Researcher: The target is a winged helix-turn-helix domain-containing protein from Bacteroidota.

Target sequence: MREFIARVRVIFRRNEEKARYSSPQSAQIIIAGLEIDVDKRKVMLRGERIELSPREFELIVLLASNPCRSYSRKQLLSLVWGYDFEGYEHTVNTRINRLRGKIETDVSSPTFILTTWGIGYRFNEEL

Starting minibinder: SIEDLSLDEAIAEYRFNVDSYEFTKAHLGKDPDDGENGVEDDRVAMMYFAVFIERLAARIRRLLQ

In silico complex, binder last:
Amino acid sequence: MREFIARVRVIFRRNEEKARYSSPQSAQIIIAGLEIDVDKRKVMLRGERIELSPREFELIVLLASNPCRSYSRKQLLSLVWGYDFEGYEHTVNTRINRLRGKIETDVSSPTFILTTWGIGYRFNEEL
Amino acid sequence: SIEDLSLDEAIAEYRFNVDSYEFTKAHLGKDPDDGENGVEDDRVAMMYFAVFIERLAARIRRLLQ
Repeated sequence: MREFIARVRVIFRRNEEKARYSSPQSAQIIIAGLEIDVDKRKVMLRGERIELSPREFELIVLLASNPCRSYSRKQLLSLVWGYDFEGYEHTVNTRINRLRGKIETDVSSPTFILTTWGIGYRFNEEL
Repeated sequence: SIEDLSLDEAIAEYRFNVDSYEFTKAHLGKDPDDGENGVEDDRVAMMYFAVFIERLAARIRRLLQ
């Protein structure tokens, strides 16, 4: 009973925070010149419209919404593609690098989307 | 950081990047979600793999000294 009530309180608090931030104008992510309008599916980088494929958009929204979290390639495959098939992790790698090609300025030193070597990918929390 | 990888980790990441490079090369422009720029976007992705492969190879060489 007490564990159930405590779990319900945590879930309710999270949902209240989402409700406060789910207004049409609160569905934006703005970090270091990158602006993501989730509802309009529009990405601006330093004032210029950036065209992303559907998968690239889902990736950047997921990563930028959780900048402290590293996602494994399997997690990204499941969350973005809805797959849990083995062997498809190369698709994730290719899509990440395509996305980097559209938002990063230096191939040798990505700044928005970082590799957590041995684990997967994360959005840079120190931008 | 690549500089924090053990020899085994660096070899695993090297292999993984090589395999992803080859996968991308074999499937250039064949992703159904691609627009007109799919081949170009895949070539850019291959450039990222190539840079990482070079850095991982350098790390492996340093660890074997």

Modeller: The structures and binding effects discussed here all come from prediction rather than measurement.

Researcher: In the first trial, could E13L with D19L weaken the interaction with the target?

Modeller: Yes, it is predicted to weaken it greatly. In the binder's first helix, E13 forms a salt bridge with target R73, rests against target W117 and hydrogen-bonds to the target's G118 backbone. Binder D19 only grazes target H90. Leucine cannot make those polar bonds, which may explain the loss, but the variant has no reliable placement to inspect. The starting design remains the parent sequence.

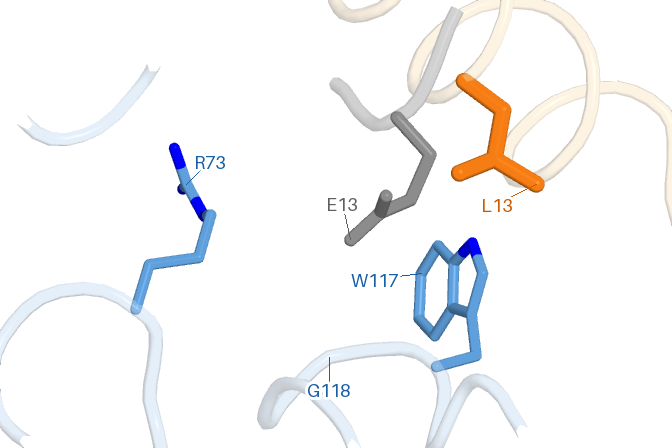
Binder mutation E13L, with the old side chain gray, the new one orange, and target R73, W117 and G118 blue. These views use one predicted model apiece and draw its polar contacts as dashes; the text follows the consensus of the predictions, so the two can differ.

Researcher: True or false: S20A with D34M would boost affinity.

Modeller: False; predicted affinity falls sharply. S20, in the binder's first helix, hydrogen-bonds to target H90 and N93, whereas alanine simply touches H90. In the binder's loop, methionine still meets target R98 but lacks D34's salt bridge. Either polar loss could be responsible.

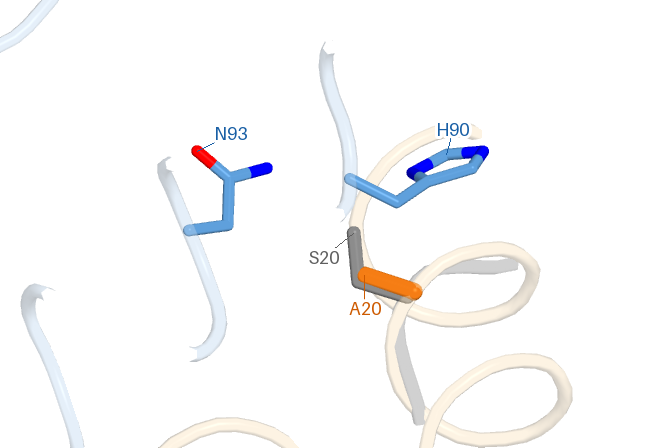
S20A beside target H90 and N93.

Researcher: Claim: F16Y with V51L binds better than the parent sequence. Agree or disagree?

Modeller: Disagree; it is expected to bind worse. Binder F16, in the first helix, nestles among target R73, E89, H90 and N93. Tyrosine loses E89 and N93, perhaps because its hydroxyl fits poorly. In the second helix, leucine keeps valine's contacts with target V107 and S108, though it may share the blame.

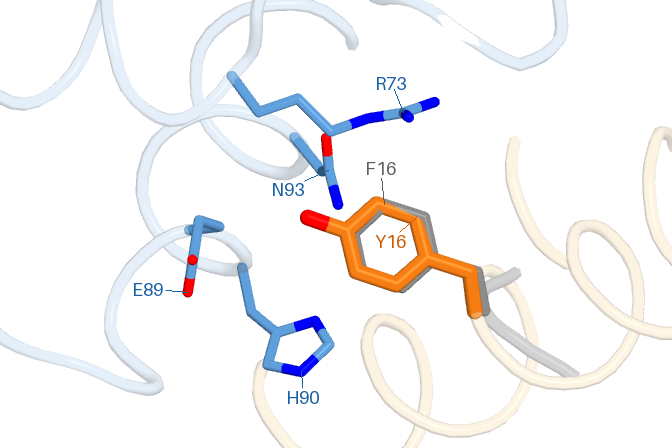
F16Y among target R73, E89, H90 and N93.

Researcher: Does the variant with N17W and Y48A retain less affinity than the parent sequence?

Modeller: No, it is predicted to hold more, and becomes the parent sequence. In the binder's first helix, N17 hardly reaches target W117, while tryptophan lies against both W117 and N93 of the target. In the second helix, Y48A keeps target V107 but gives up target N97 and R100, including a backbone hydrogen bond. The broad new ring plausibly outweighs that loss, although the mutations are not separated.

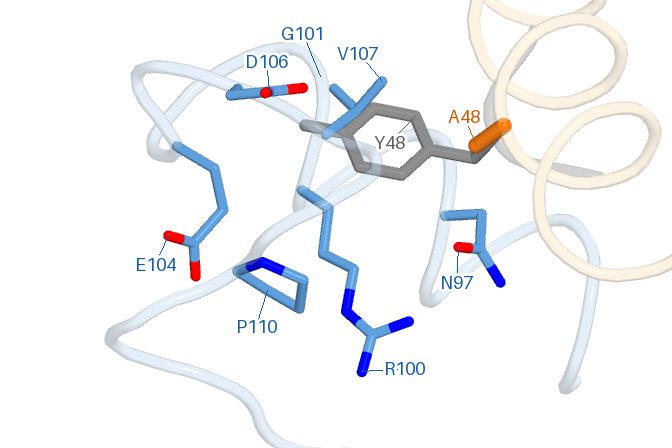
Y48A with target residues including N97, R100 and V107.

Researcher: How would T24N with D42W change engagement with the target?

Modeller: It weakens the modelled engagement. Binder T24, in the first helix, touches and hydrogen-bonds to target T94, which asparagine only brushes. Binder D42, in the second, pairs with the positive charge of target R98; tryptophan offers that arginine surface but no countercharge. Both losses may matter.

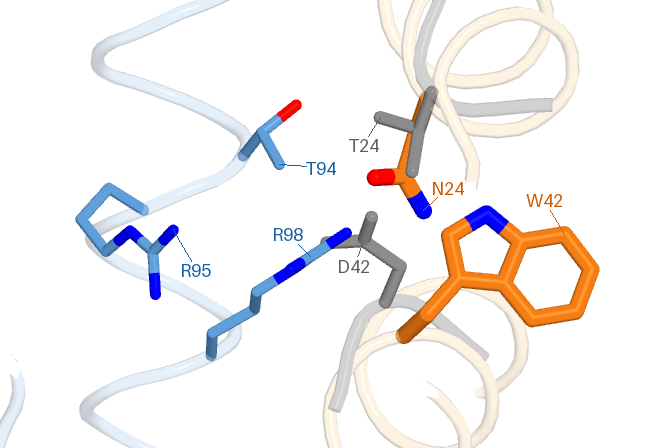
D42W and T24N near target T94, R95 and R98.

Researcher: Could F16Q with F52Y weaken the interaction?

Modeller: Yes, weaker binding is predicted. Glutamine keeps target R73 and hydrogen-bonds to target N93, but loses the ring's packing against target E89 and H90. In the second helix, F52Y adds hydrogen bonds to target N97 and R100. The extra bonds may not repay the lost packing, since burying polar groups also costs them their bonds to water.

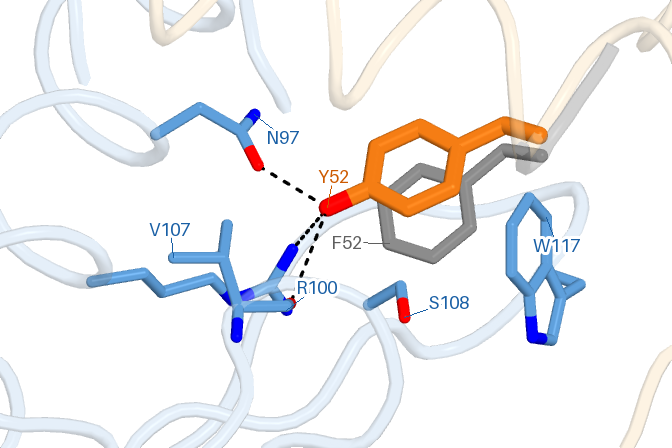
F52Y with target N97, R100, V107, S108 and W117.

Researcher: True or false: A48W with F52S would boost affinity.

Modeller: False; computed affinity stays about level, so the parent sequence stands. Where alanine meets only target V107, tryptophan also spreads over target N97, R100, E104, D106 and P110. Serine at binder position 52 keeps target W117 but loses target S108. A gain and a loss may cancel, or neither may matter much.

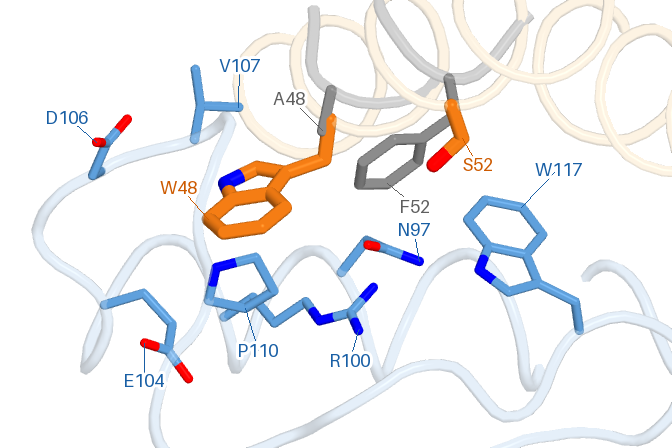
A48W and F52S with target residues including R100, V107 and W117.

Researcher: Claim: D34W with V44L makes a better binder. Agree or disagree?

Modeller: Disagree; predicted binding is worse. In this parent sequence, binder D34 forms salt bridges with target R95 and R98, while tryptophan scarcely reaches R98. V44L, in the second helix, fits more closely against target G101 and V107, apparently too little to replace the charge pairing.

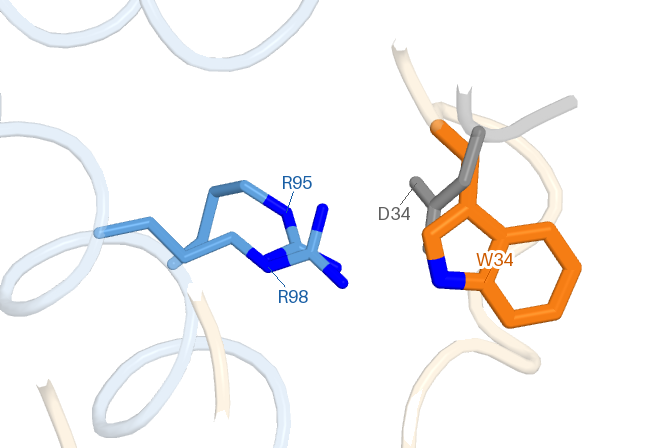
D34W beside target R95 and R98.

Researcher: Does the variant with A45G and L56M retain less affinity?

Modeller: Yes, far less is predicted. Both positions lie in the binder's second helix. Alanine's methyl group sits against target N97, a contact glycine nearly loses, while methionine touches target W117 as leucine does. Glycine may also destabilize the helix; the contact changes alone hardly explain so large a drop.

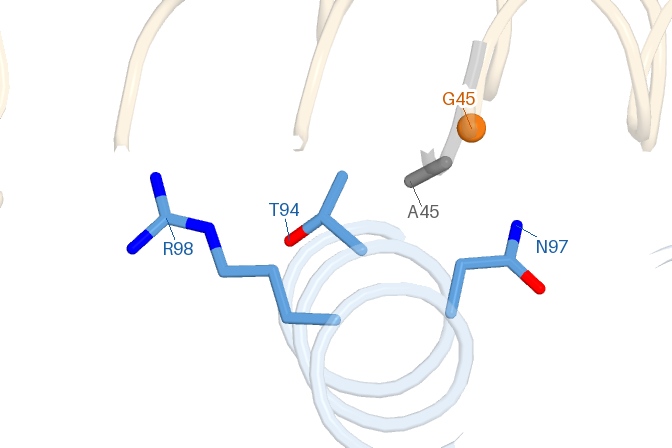
A45G near target T94, N97 and R98.

Researcher: How would F23L with D42A change engagement?

Modeller: It is expected to weaken it. Leucine keeps binder F23's contact from the first helix to target H90, but alanine removes the salt bridge to target R98. This trial and the one with D42W both suggest that the aspartate matters, though neither isolates it.

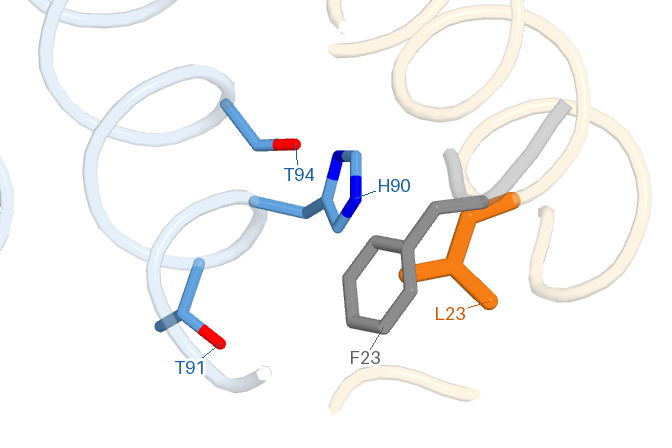
F23L near target H90, T91 and T94.

Researcher: Could A48I with R55T weaken the interaction?

Modeller: Unlikely; it is predicted to stay similar, and neither mutation is kept. Isoleucine adds target N97 to alanine's contact with target V107. Binder R55, in the second helix, hydrogen-bonds to the target's S108 backbone, whereas threonine makes no lasting contact. That bond may be dispensable, or offset by the added packing.

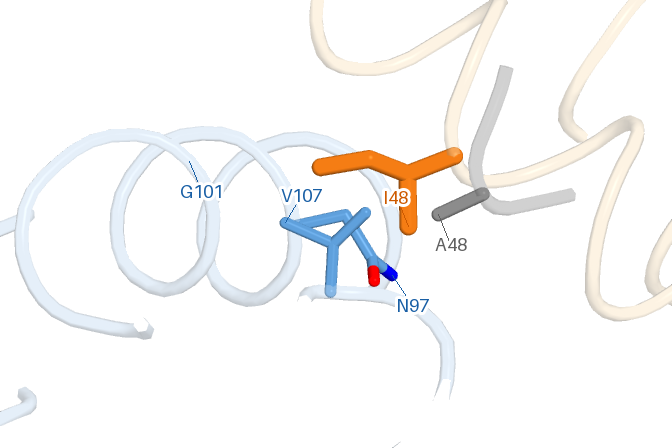
A48I with target N97, G101 and V107.

Researcher: True or false: A48T with F49I would boost affinity.

Modeller: True, predicted affinity goes up, and this becomes the parent sequence. Threonine reaches target N97 as well as V107. Next to it, isoleucine keeps phenylalanine's contact with target N97 but leaves target N93. Binder W17 now also meets N97, and binder D41 and A45 engage target R98 through a salt bridge and packing, respectively. The pair may let the helices settle better, but neither mutation can take sole credit.

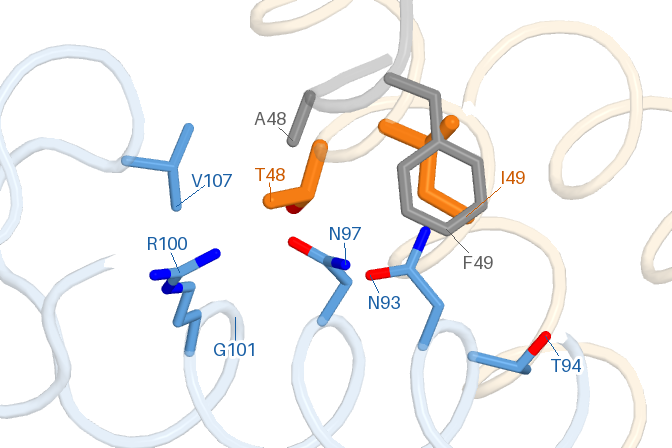
F49I and A48T with target residues including N93, N97 and V107.

Researcher: Claim: S1A with S20P binds better than the parent sequence. Agree or disagree?

Modeller: Disagree; computed binding is far worse. The binder's terminal S1 only skims target W117, but its S20 hydrogen-bonds to target H90 and N93. Proline removes the hydroxyl and tends to break helices, making it the likelier cause. The variant's placement is too uncertain to describe new contacts.

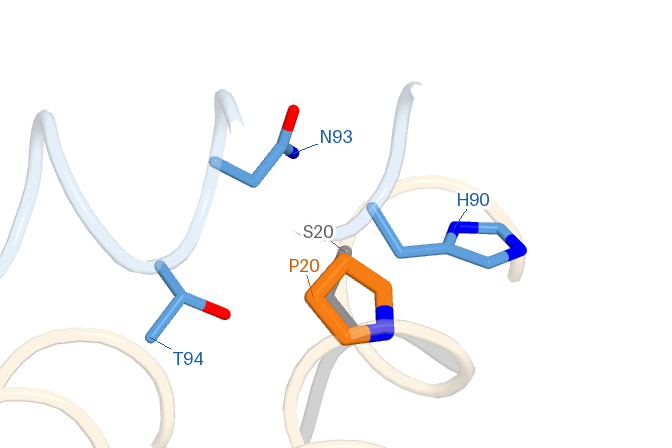
S20P near target H90, N93 and T94.

Researcher: Does the variant with T48Y and V51A retain less affinity?

Modeller: No, it is predicted to retain about the same, so the parent sequence stays. Tyrosine keeps threonine's partners and adds target R100, G101, E104 and P110, while V51A shifts from target S108 to V107. Again, broader contact at binder position 48 brings no evident net benefit.

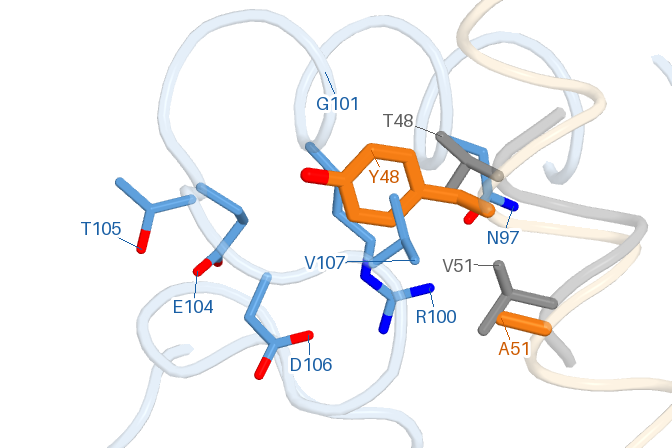
T48Y and V51A with target residues including N97, R100, E104 and V107.

Researcher: How would V51A with R55K change engagement?

Modeller: It leaves modelled engagement essentially unchanged, and neither is carried forward. Alanine touches target S108 as valine does. Binder R55 makes only glancing contact in this parent sequence, whereas lysine hydrogen-bonds to target S109 and the S108 backbone. Such bonds to a loop may gain little over bonds to water.

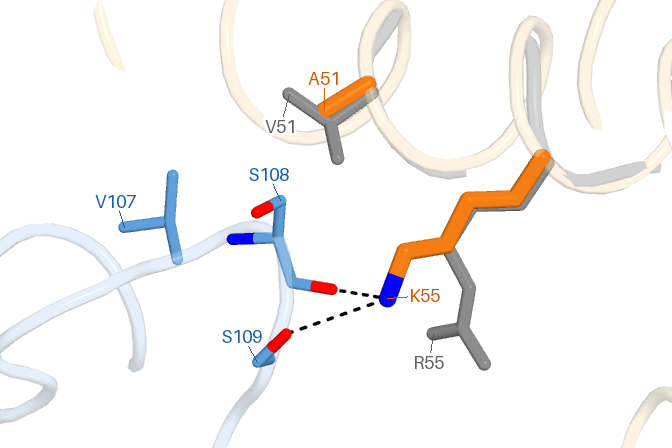
R55K and V51A beside target V107, S108 and S109.

Researcher: Could W17Q with F23Y weaken the interaction?

Modeller: Yes, the prediction is weaker binding. Binder W17 spans target N93, N97 and W117; glutamine offers just a hydrogen bond to N93. F23Y preserves contact with target Y88 and H90 and adds a hydrogen bond to target T91. Losing the tryptophan's surface therefore seems the likelier cause, consistent with the N17W trial.

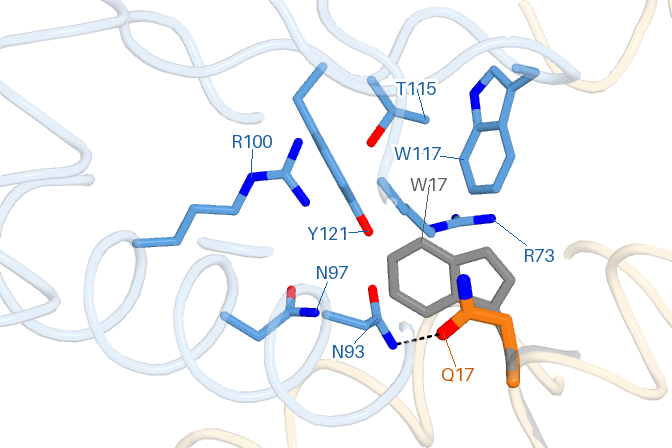
W17Q with target residues including N93, N97 and W117.

Researcher: Which design is best overall?

Modeller: The one carrying N17W, Y48T and F49I relative to the starting design, with better predicted binding.

Final sequence: SIEDLSLDEAIAEYRFWVDSYEFTKAHLGKDPDDGENGVEDDRVAMMTIAVFIERLAARIRRLLQ

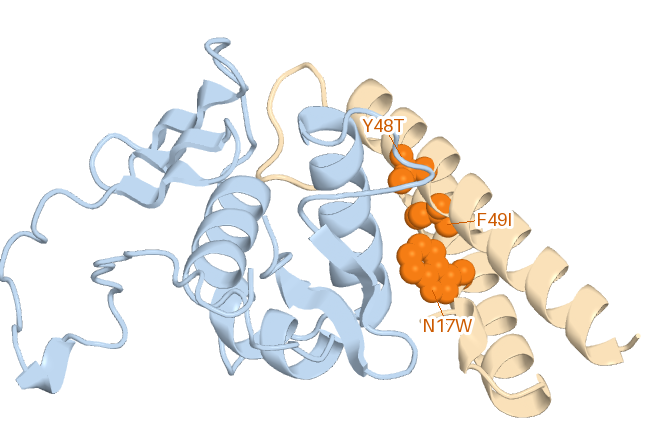
The final complex, with the target pale blue, the binder pale orange, and the side chains from N17W, Y48T and F49I as orange spheres.

Researcher: What does this target want from a binder?

Modeller: The mutations come in pairs, so individual preferences are inferred. On the binder's first helix, the predictions favor phenylalanine at 16 and tryptophan at 17, covering the target surface around H90, N93 and W117. They also favor well-placed polar groups: binder E13 by the target's G118 backbone, and the small hydroxyl side chains of binder S20 and T24 by target H90, N93 and T94.

Target R95 and R98 call for negative charge, which aspartates at binder positions 34 and 42 help supply. Against target N97, the favored combination is binder A45, T48 and I49, although position 48 accepts many sizes, and binder positions 51 and 55 allow some variation.

The predictions argue against trading the interface acids for hydrophobic residues, replacing the rings at 16 and 17 with glutamine, or putting proline or glycine at helical contact positions. Extra contacts alone do not ensure better predicted binding.